A helical minibinder against Ap4A hydrolase

A proline sits in a loop of the diadenosine tetraphosphate (Ap4A) hydrolase of Weissella viridescens, its rigid ring following a glutamate and an isoleucine. This loop and the short helix before it form the site for a minibinder of 67 residues. All structures and changes in binding described here come from computation, not from measurement.

Target sequence: MADDIFDKIIASEIPAYKVYEDEDVLAFLDLSQANPGHTLLVPKADVPDIFAYDDDLAQRVLTKIPKVARAIKASDDKIIGMNILMNNGEAAGQSVFHSHIHLIPRYKDDGLNLPAPSEEHPVSDEVYKERAAKISAQFSKE

Starting binder sequence: SKMTFKSFFGPNAVDHVHNFFVEKMKEKGKYTPERAAELRALLESMEEMTLDEFLKANDELREKFLQ

This is the structural model for those sequences.
Amino acid sequence: MADDIFDKIIASEIPAYKVYEDEDVLAFLDLSQANPGHTLLVPKADVPDIFAYDDDLAQRVLTKIPKVARAIKASDDKIIGMNILMNNGEAAGQSVFHSHIHLIPRYKDDGLNLPAPSEEHPVSDEVYKERAAKISAQFSKE
Amino acid sequence: SKMTFKSFFGPNAVDHVHNFFVEKMKEKGKYTPERAAELRALLESMEEMTLDEFLKANDELREKFLQ
């Protein structure tokens, strides 16, 4: 209901350094620029996270990721890789609940370490099978 | 952690938003050095606002300086 910060950026009511725009998405620079060229890609549709994407929205938005990623990589010969991530939910670090995808260019010896949890406990084959089955079962629910 | 106006726009937040508004004020024929200075003072007072507070204040800024 209420416009969020990305809604205001899309409407040009607050500033952004826009790099790509079409009917479905807006891509603009993240202002930290810890890694030069770090870009945010947002849907113009006001959905909070990946769980709210239906197939049509996913096709209209997610298919733009490679296009934007290629443009970023092509813009600077020093870019040799890219992290692409989306934080979905507060527990995953999402702080603005309008879906946004980070495209983070990587450079030789750039020193960026994305934190990863390391607390996975060893589990039996039976537990792996149970976890896999619980997830797989969700696809038969329509 | 709470997102603020300053943390979202970075260390140059006031300059960034100020330049944006000044450009729009000039496009609309609403620019004077005095209005630009007033806008800057308001933006400086907003640095520690939460993002939600800033969004509401931004609507007021647009009404005051761009209408």

At the start, the binder's first two helices surround the proline, target Pro15, with Phe9, His16, Val17 and Phe20. Its fourth helix meets target Ile5 and Ile14, and binder Asp59 forms a salt bridge with target Lys8. Each round is compared with the working design, the best sequence up to that point.

Round 1 introduces M3I/F9L/L55R, and the variant ranks lower than the starting design, which is kept. Binder Phe9 had covered target Ile14, Pro15 and Leu31, while Leu55 lay against target Asp4, Ile5 and Lys8. The variant cannot be placed reliably on the target. Losing an aromatic ring and bringing a positive charge near Lys8 are both plausible costs, but they cannot be separated here.

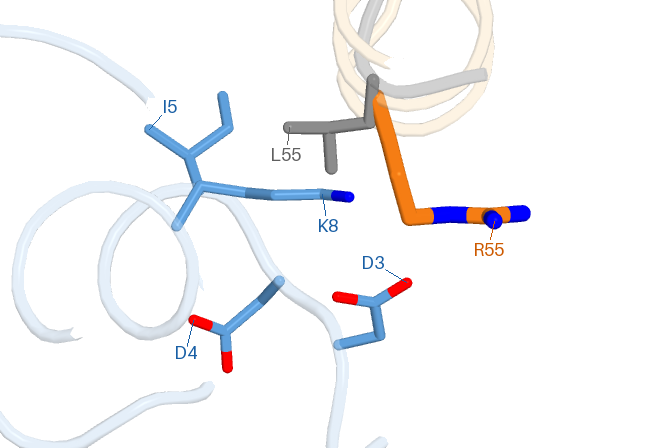
L55R beside target Asp4, Ile5 and Lys8, with the old side chain in gray, the new one in orange and target residues in blue. Dashes in these pictures mark polar contacts in a single prediction; the description keeps to bonds found in a majority of the models.

Round 2 makes F8Y in the first helix. The predicted effect is positive, and Tyr8 enters the working design. The phenylalanine touched target Ile5, Phe6 and Ile9, whereas the tyrosine meets Ile5 and Leu31, and neighboring binder Phe9 loses target Ile14. The added hydroxyl may favor a different seat for the ring, although these contacts do not explain the gain.

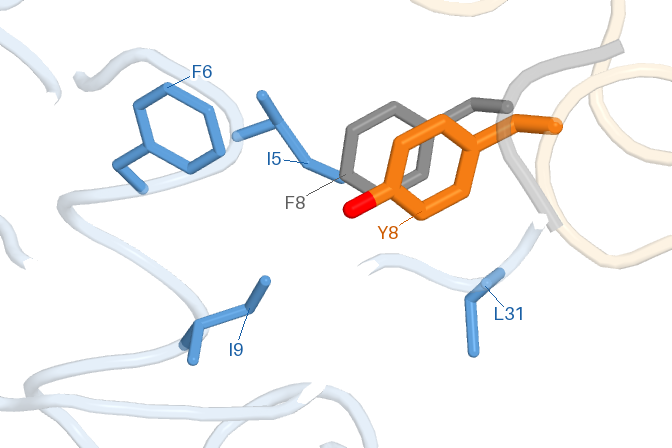
F8Y with target Ile5, Phe6, Ile9 and Leu31.

In round 3, L55V in the fourth helix scores above the working design and is kept. Valine gives up target Asp4 but stays against Ile5 and Lys8, and binder Phe9 regains target Ile14. A shorter nonpolar side chain may let the binder settle more comfortably against the target helix.

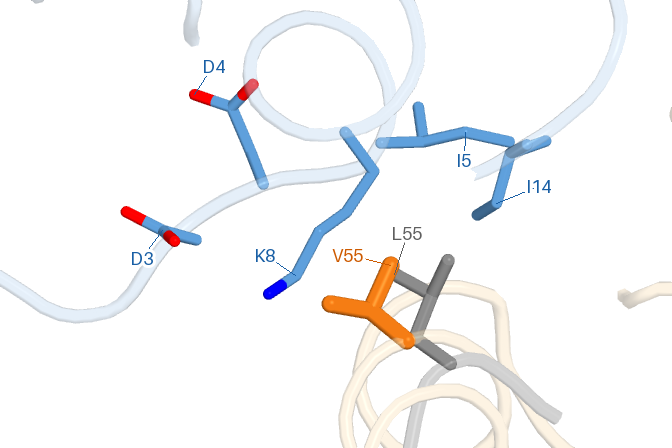
L55V with target Asp4, Ile5, Lys8 and Ile14.

Round 4 tries Y8W, which ranks about level, so Tyr8 stays. Tryptophan keeps the contact with target Ile5 and exchanges Leu31 for Phe6. There seems to be room for the larger ring, but no net reward for trading one nonpolar neighbor for another.

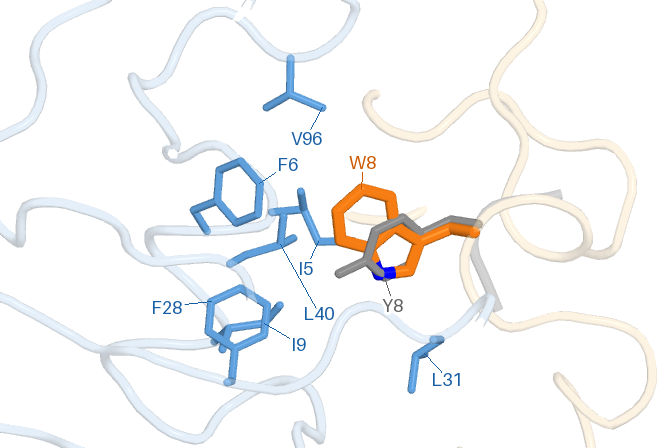
Y8W among target Ile5, Phe6, Leu31 and nearby residues.

Round 5 combines H16D/F54A/N58S, is computed to be strongly unfavorable, and is discarded. Binder His16 had rested on target Pro15 and Tyr17, Phe54 and Asn58 both touched target Ile14, and Asn58 made a hydrogen bond to the backbone of target Glu13. No dependable binding arrangement emerges for the variant. Shortening all three side chains probably removes too much support from the target loop.

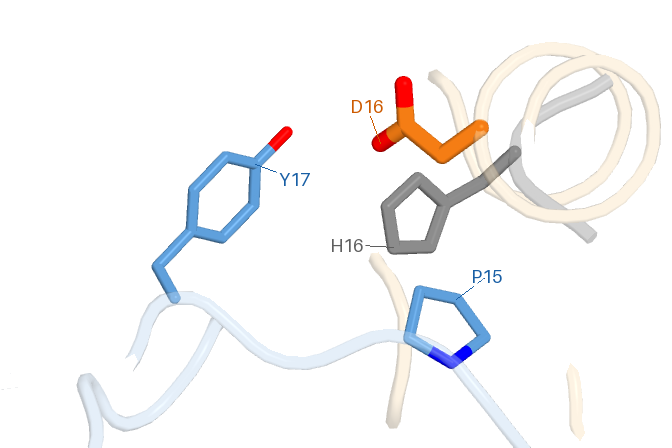
H16D with target Pro15 and Tyr17.

Round 6 tests H16F in the second helix; it ranks higher and is carried forward. Where histidine reached target Pro15 and Tyr17, phenylalanine also reaches Ala16 and Leu31. Elsewhere, binder Tyr8 picks up target Phe6, and binder Phe9 picks up target Ile5. This largely nonpolar patch appears to suit a hydrocarbon ring better than the smaller, polar imidazole.

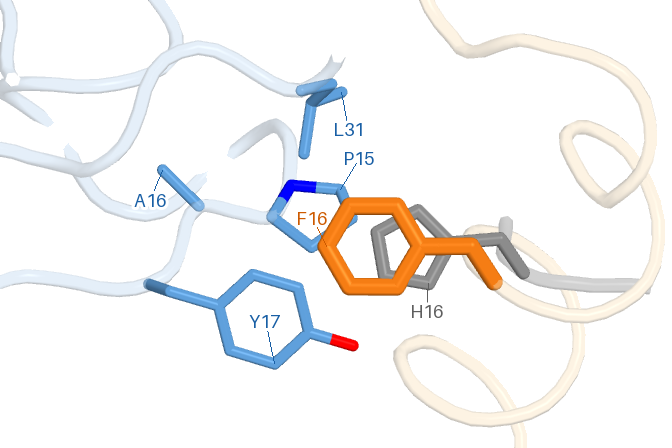
H16F with target Pro15, Ala16, Tyr17 and Leu31.

With F16E/F20V/L51S, round 7 scores far below the working design and is set aside. The model finds no convincing placement for this binder. The substitutions remove the ring at position 16, shrink the side chain that spanned target Glu13, Ile14 and Pro15, and replace a leucine touching target Ile5 with serine. Lost nonpolar surface, together with the cost of burying a glutamate, is the likely cause.

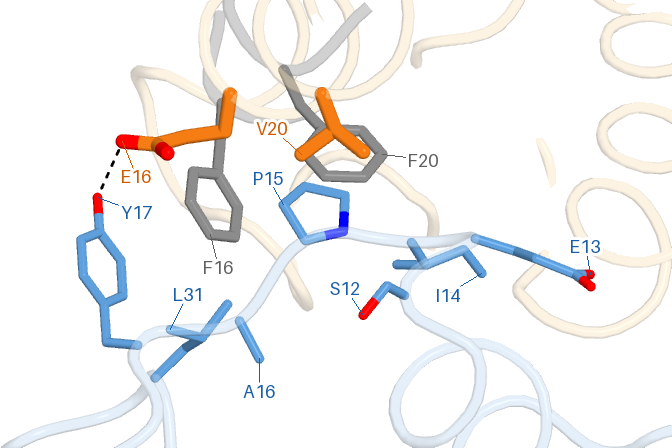
F16E and F20V with the target loop from Ser12 to Tyr17 and with Leu31.

Round 8 makes M3P in the loop at the binder's N-terminus. The predicted effect is neutral, and Met3 remains. Either side chain touches target Ser95, suggesting that this contact asks for no particular shape.

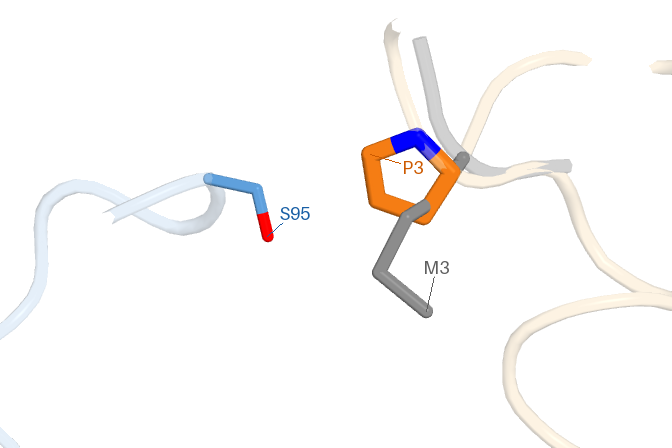
M3P beside target Ser95.

Round 9 applies M3P/F21Y/E47L, which is computed to be favorable and becomes the working design. Pro3 still meets target Ser95, Tyr21 grazes target Glu13 where phenylalanine had no lasting contact, and position 47 in the third helix has no steady target partner before or after. Target Ile5 gains binder Phe54 but loses Tyr8 and Leu51. Since M3P alone was neutral, the benefit probably involves the other substitutions, though the contacts offer no clear reason.

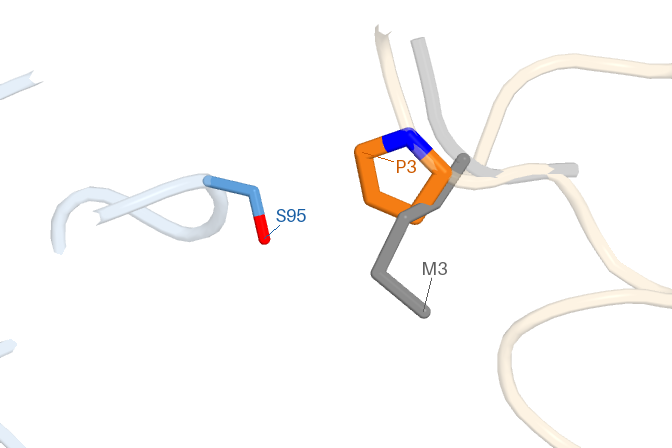
M3P and its target neighbor Ser95.

Round 10 brings V17F/F54L/N58I, and the variant ranks higher, so all three are retained. Binder Phe17 covers target Ile14 as well as the Pro15 that valine touched. Leu54 keeps target Ile5 but releases Ile14, while Ile58 stays on Ile14 and gives up asparagine's hydrogen bond to the Glu13 backbone. Binder Tyr21 now bonds to that backbone, and Val55 adds target Asp3 and Asp4. The set may work by redistributing bulk around Ile14, with a ring arriving on the second helix as another leaves the fourth.

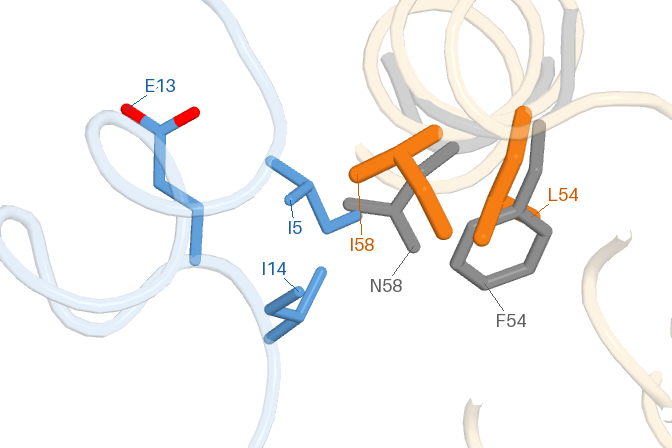
N58I and F54L with target Ile5, Glu13 and Ile14.

For F9S/F20L/L54D in round 11, the predicted effect is strongly negative, and nothing is kept. Binder Phe9 had bridged target Ile5, Ile14 and Leu31, Phe20 lay along the target loop, and Leu54 touched Ile5. The variant's position on the target is uncertain. Serine and aspartate are presumably poor replacements against these hydrocarbon side chains, which offer them no hydrogen bonds in exchange for lost water.

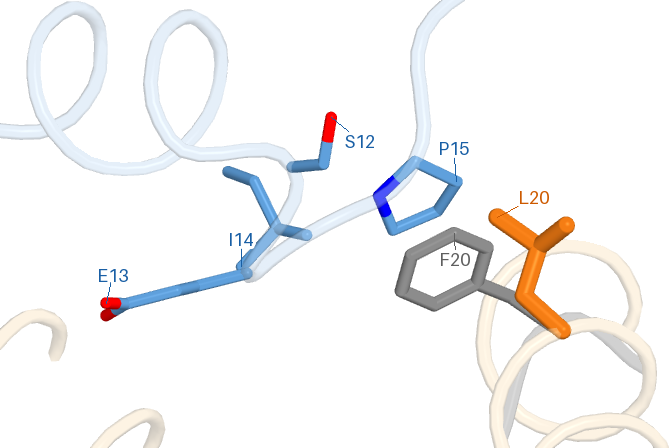
F20L with target Ser12 to Pro15, the variant laid onto the earlier design's pose.

Round 12, F16L/F20L/L51M, scores below the working design and is dropped. Leu16 only brushes target Pro15 and Tyr17, Leu20 holds Ile14 and Pro15 but loses Glu13, and position 51 remains marginal. A new hydrogen bond from binder Lys24 to the backbone of target Ser12 accompanies losses at target Asp3, Ile5 and Ser95. All three replacements are nonpolar, which suggests that size and shape matter as well as hydrophobicity.

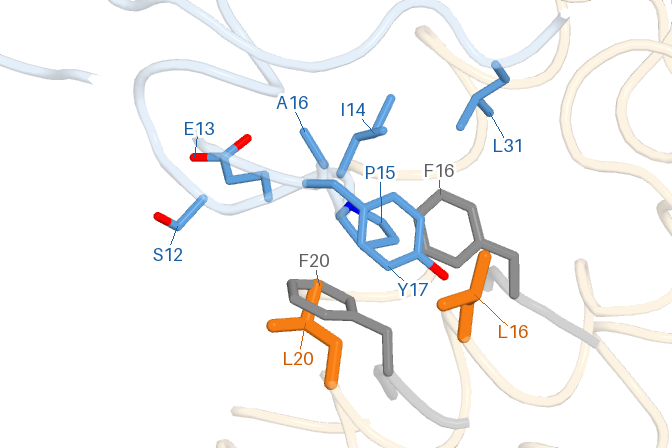
F20L and F16L with target Glu13, Ile14, Pro15, Tyr17 and Leu31.

In round 13, F17M/F20L/V55D ranks far lower and is not adopted. The binder shifts on the target: Met17 meets target Leu31 instead of Ile14 and Pro15, Leu20 moves to Pro15 and Tyr17, and binder Phe16 loses target Pro15 and Ala16. Asp55 forms a salt bridge with target Lys8 in place of valine's broader contact. That ion pair apparently cannot offset the disturbed fit around the loop.

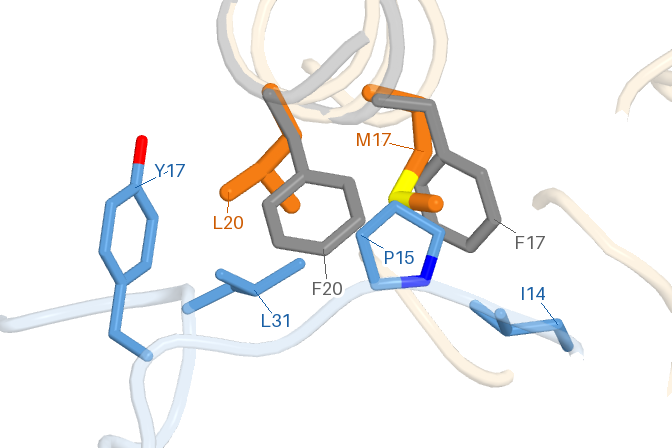
F20L and F17M with target Ile14, Pro15, Tyr17 and Leu31, the old binder laid onto the new pose.

Round 14 makes the single substitution F16Q, which is computed to be unfavorable, so Phe16 stays. Glutamine skims target Pro15 and Tyr17 and no longer reaches Ala16 or Leu31. A flexible, polar side chain seems unable to supply the broad nonpolar face of the ring, in agreement with round 6.

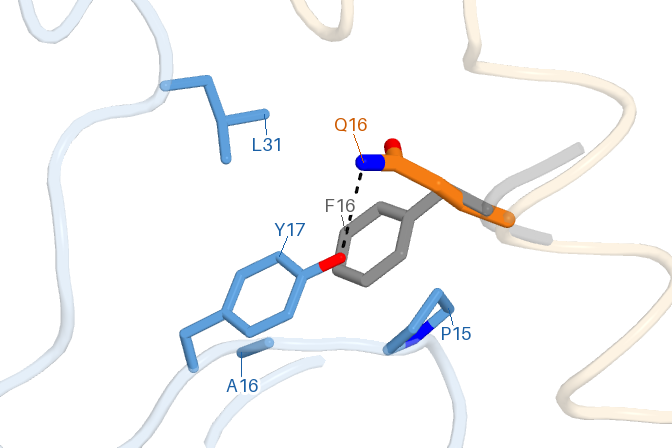
F16Q with target Pro15, Ala16, Tyr17 and Leu31.

Round 15 joins Y8I/F16L/F20V and scores far below the working design, which stands. Position 8 touches the target only lightly before and after, but Leu16 and Val20 each retain just target Pro15. Binder Leu54 gains target Ile14 and Lys24 bonds to the Ser12 backbone, while contacts with target Asp3, Ile5 and Ser95 are lost. Thinner coverage of the loop is a likely reason for the fall.

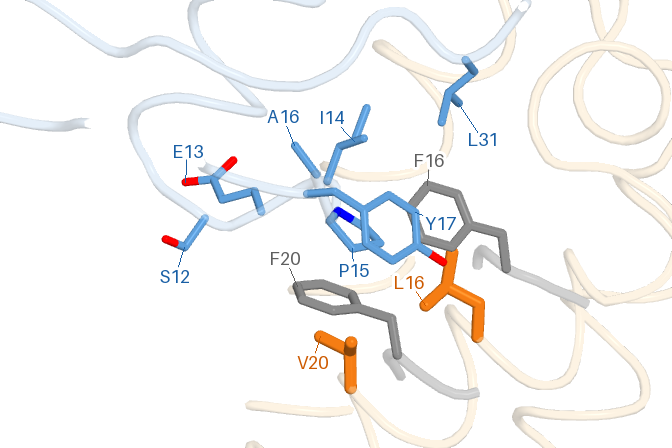
F16L and F20V with target Ser12 to Tyr17 and Leu31.

Round 16 takes F20V alone; the predicted effect is negative, and Phe20 is retained. Valine reaches target Pro15 but not Glu13 or Ile14. Binder Tyr8 and Leu51 gain target Ile5, and Lys24 again bonds to the Ser12 backbone, without making up the difference. The value of the phenylalanine appears to lie in its reach along the loop.

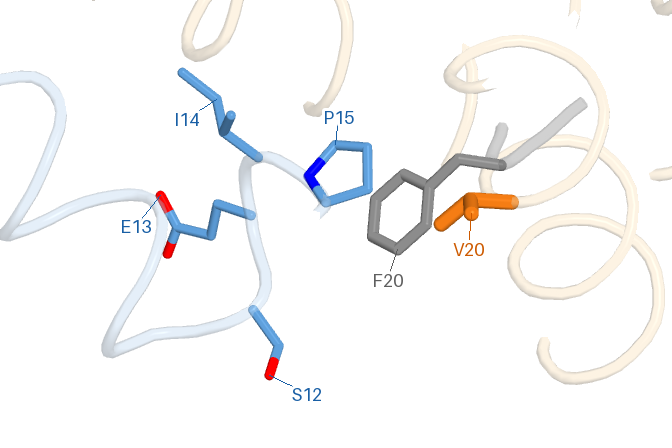
F20V with target Ser12, Glu13, Ile14 and Pro15.

F16N/Y21N/K24F, in round 17, is computed to be strongly unfavorable and is discarded. Asn16 makes only glancing contact with target Pro15 and Tyr17, and Asn21 loses the hydrogen bond to the Glu13 backbone, presumably because it is too short. Phe24, like the lysine before it, hardly meets target Ser12. Two holds on the loop thus seem to weaken with nothing to replace them.

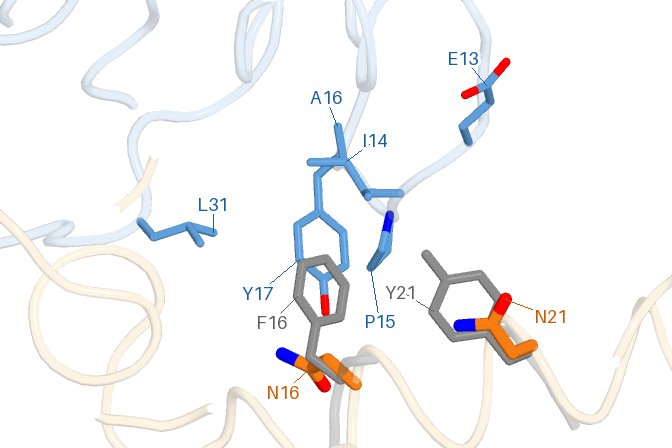
F16N and Y21N with target Glu13, Pro15, Tyr17 and Leu31.

Round 18 tries Y21I/L54M/I58V, which ranks lower and leaves the working design unchanged. Met54 and Val58 preserve the contacts with target Ile5 and Ile14, respectively. Ile21, however, has no hydroxyl for the backbone of target Glu13, and binder Arg62 loses its salt bridge to the same residue. These polar losses may account for the result, though binder Phe9 also parts from Ile14.

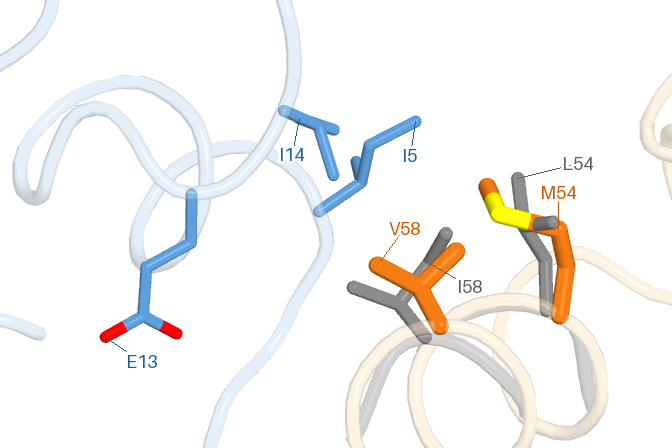
I58V and L54M with target Ile5, Glu13 and Ile14.

The best design overall is the one from round 10, carrying M3P/F8Y/H16F/V17F/F21Y/E47L/F54L/L55V/N58I. It ranks far higher than the start, and its interface is predicted with confidence.

Final binder sequence: SKPTFKSYFGPNAVDFFHNFYVEKMKEKGKYTPERAAELRALLESMLEMTLDELVKAIDELREKFLQ

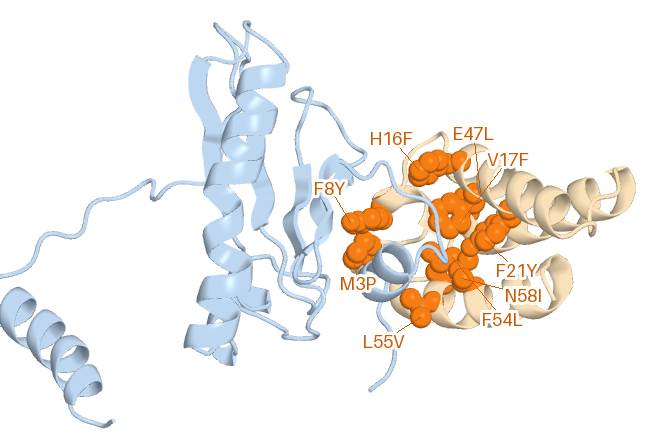
The whole final complex, with the target in pale blue, the binder in pale orange and side chains that differ from the start as orange spheres.

The predictions favor a binder that encloses target Ile14, Pro15 and Leu31 in aromatic rings, here phenylalanines at binder positions 9, 16, 17 and 20. Single substitutions support this at 16 and 20, while the evidence at 9 and 17 comes from combined changes. On the fourth helix, the preferred design is aliphatic: Leu54 against target Ile5, a compact Val55 against Ile5 and Lys8, and Ile58 against Ile14. At binder position 8, tyrosine ranks above phenylalanine and about level with tryptophan, and position 3 accepts methionine or proline.

Around this core, the favored design uses Tyr21 to reach the backbone of target Glu13, Arg62 to pair with its side chain, and Asp59 to pair with target Lys8. The predictions argue against shrinking the central rings, even to other nonpolar side chains, and against sets of substitutions that put polar or charged groups on the nonpolar face. In these rounds, a new hydrogen bond or salt bridge at the edge does not repay lost coverage of the proline loop.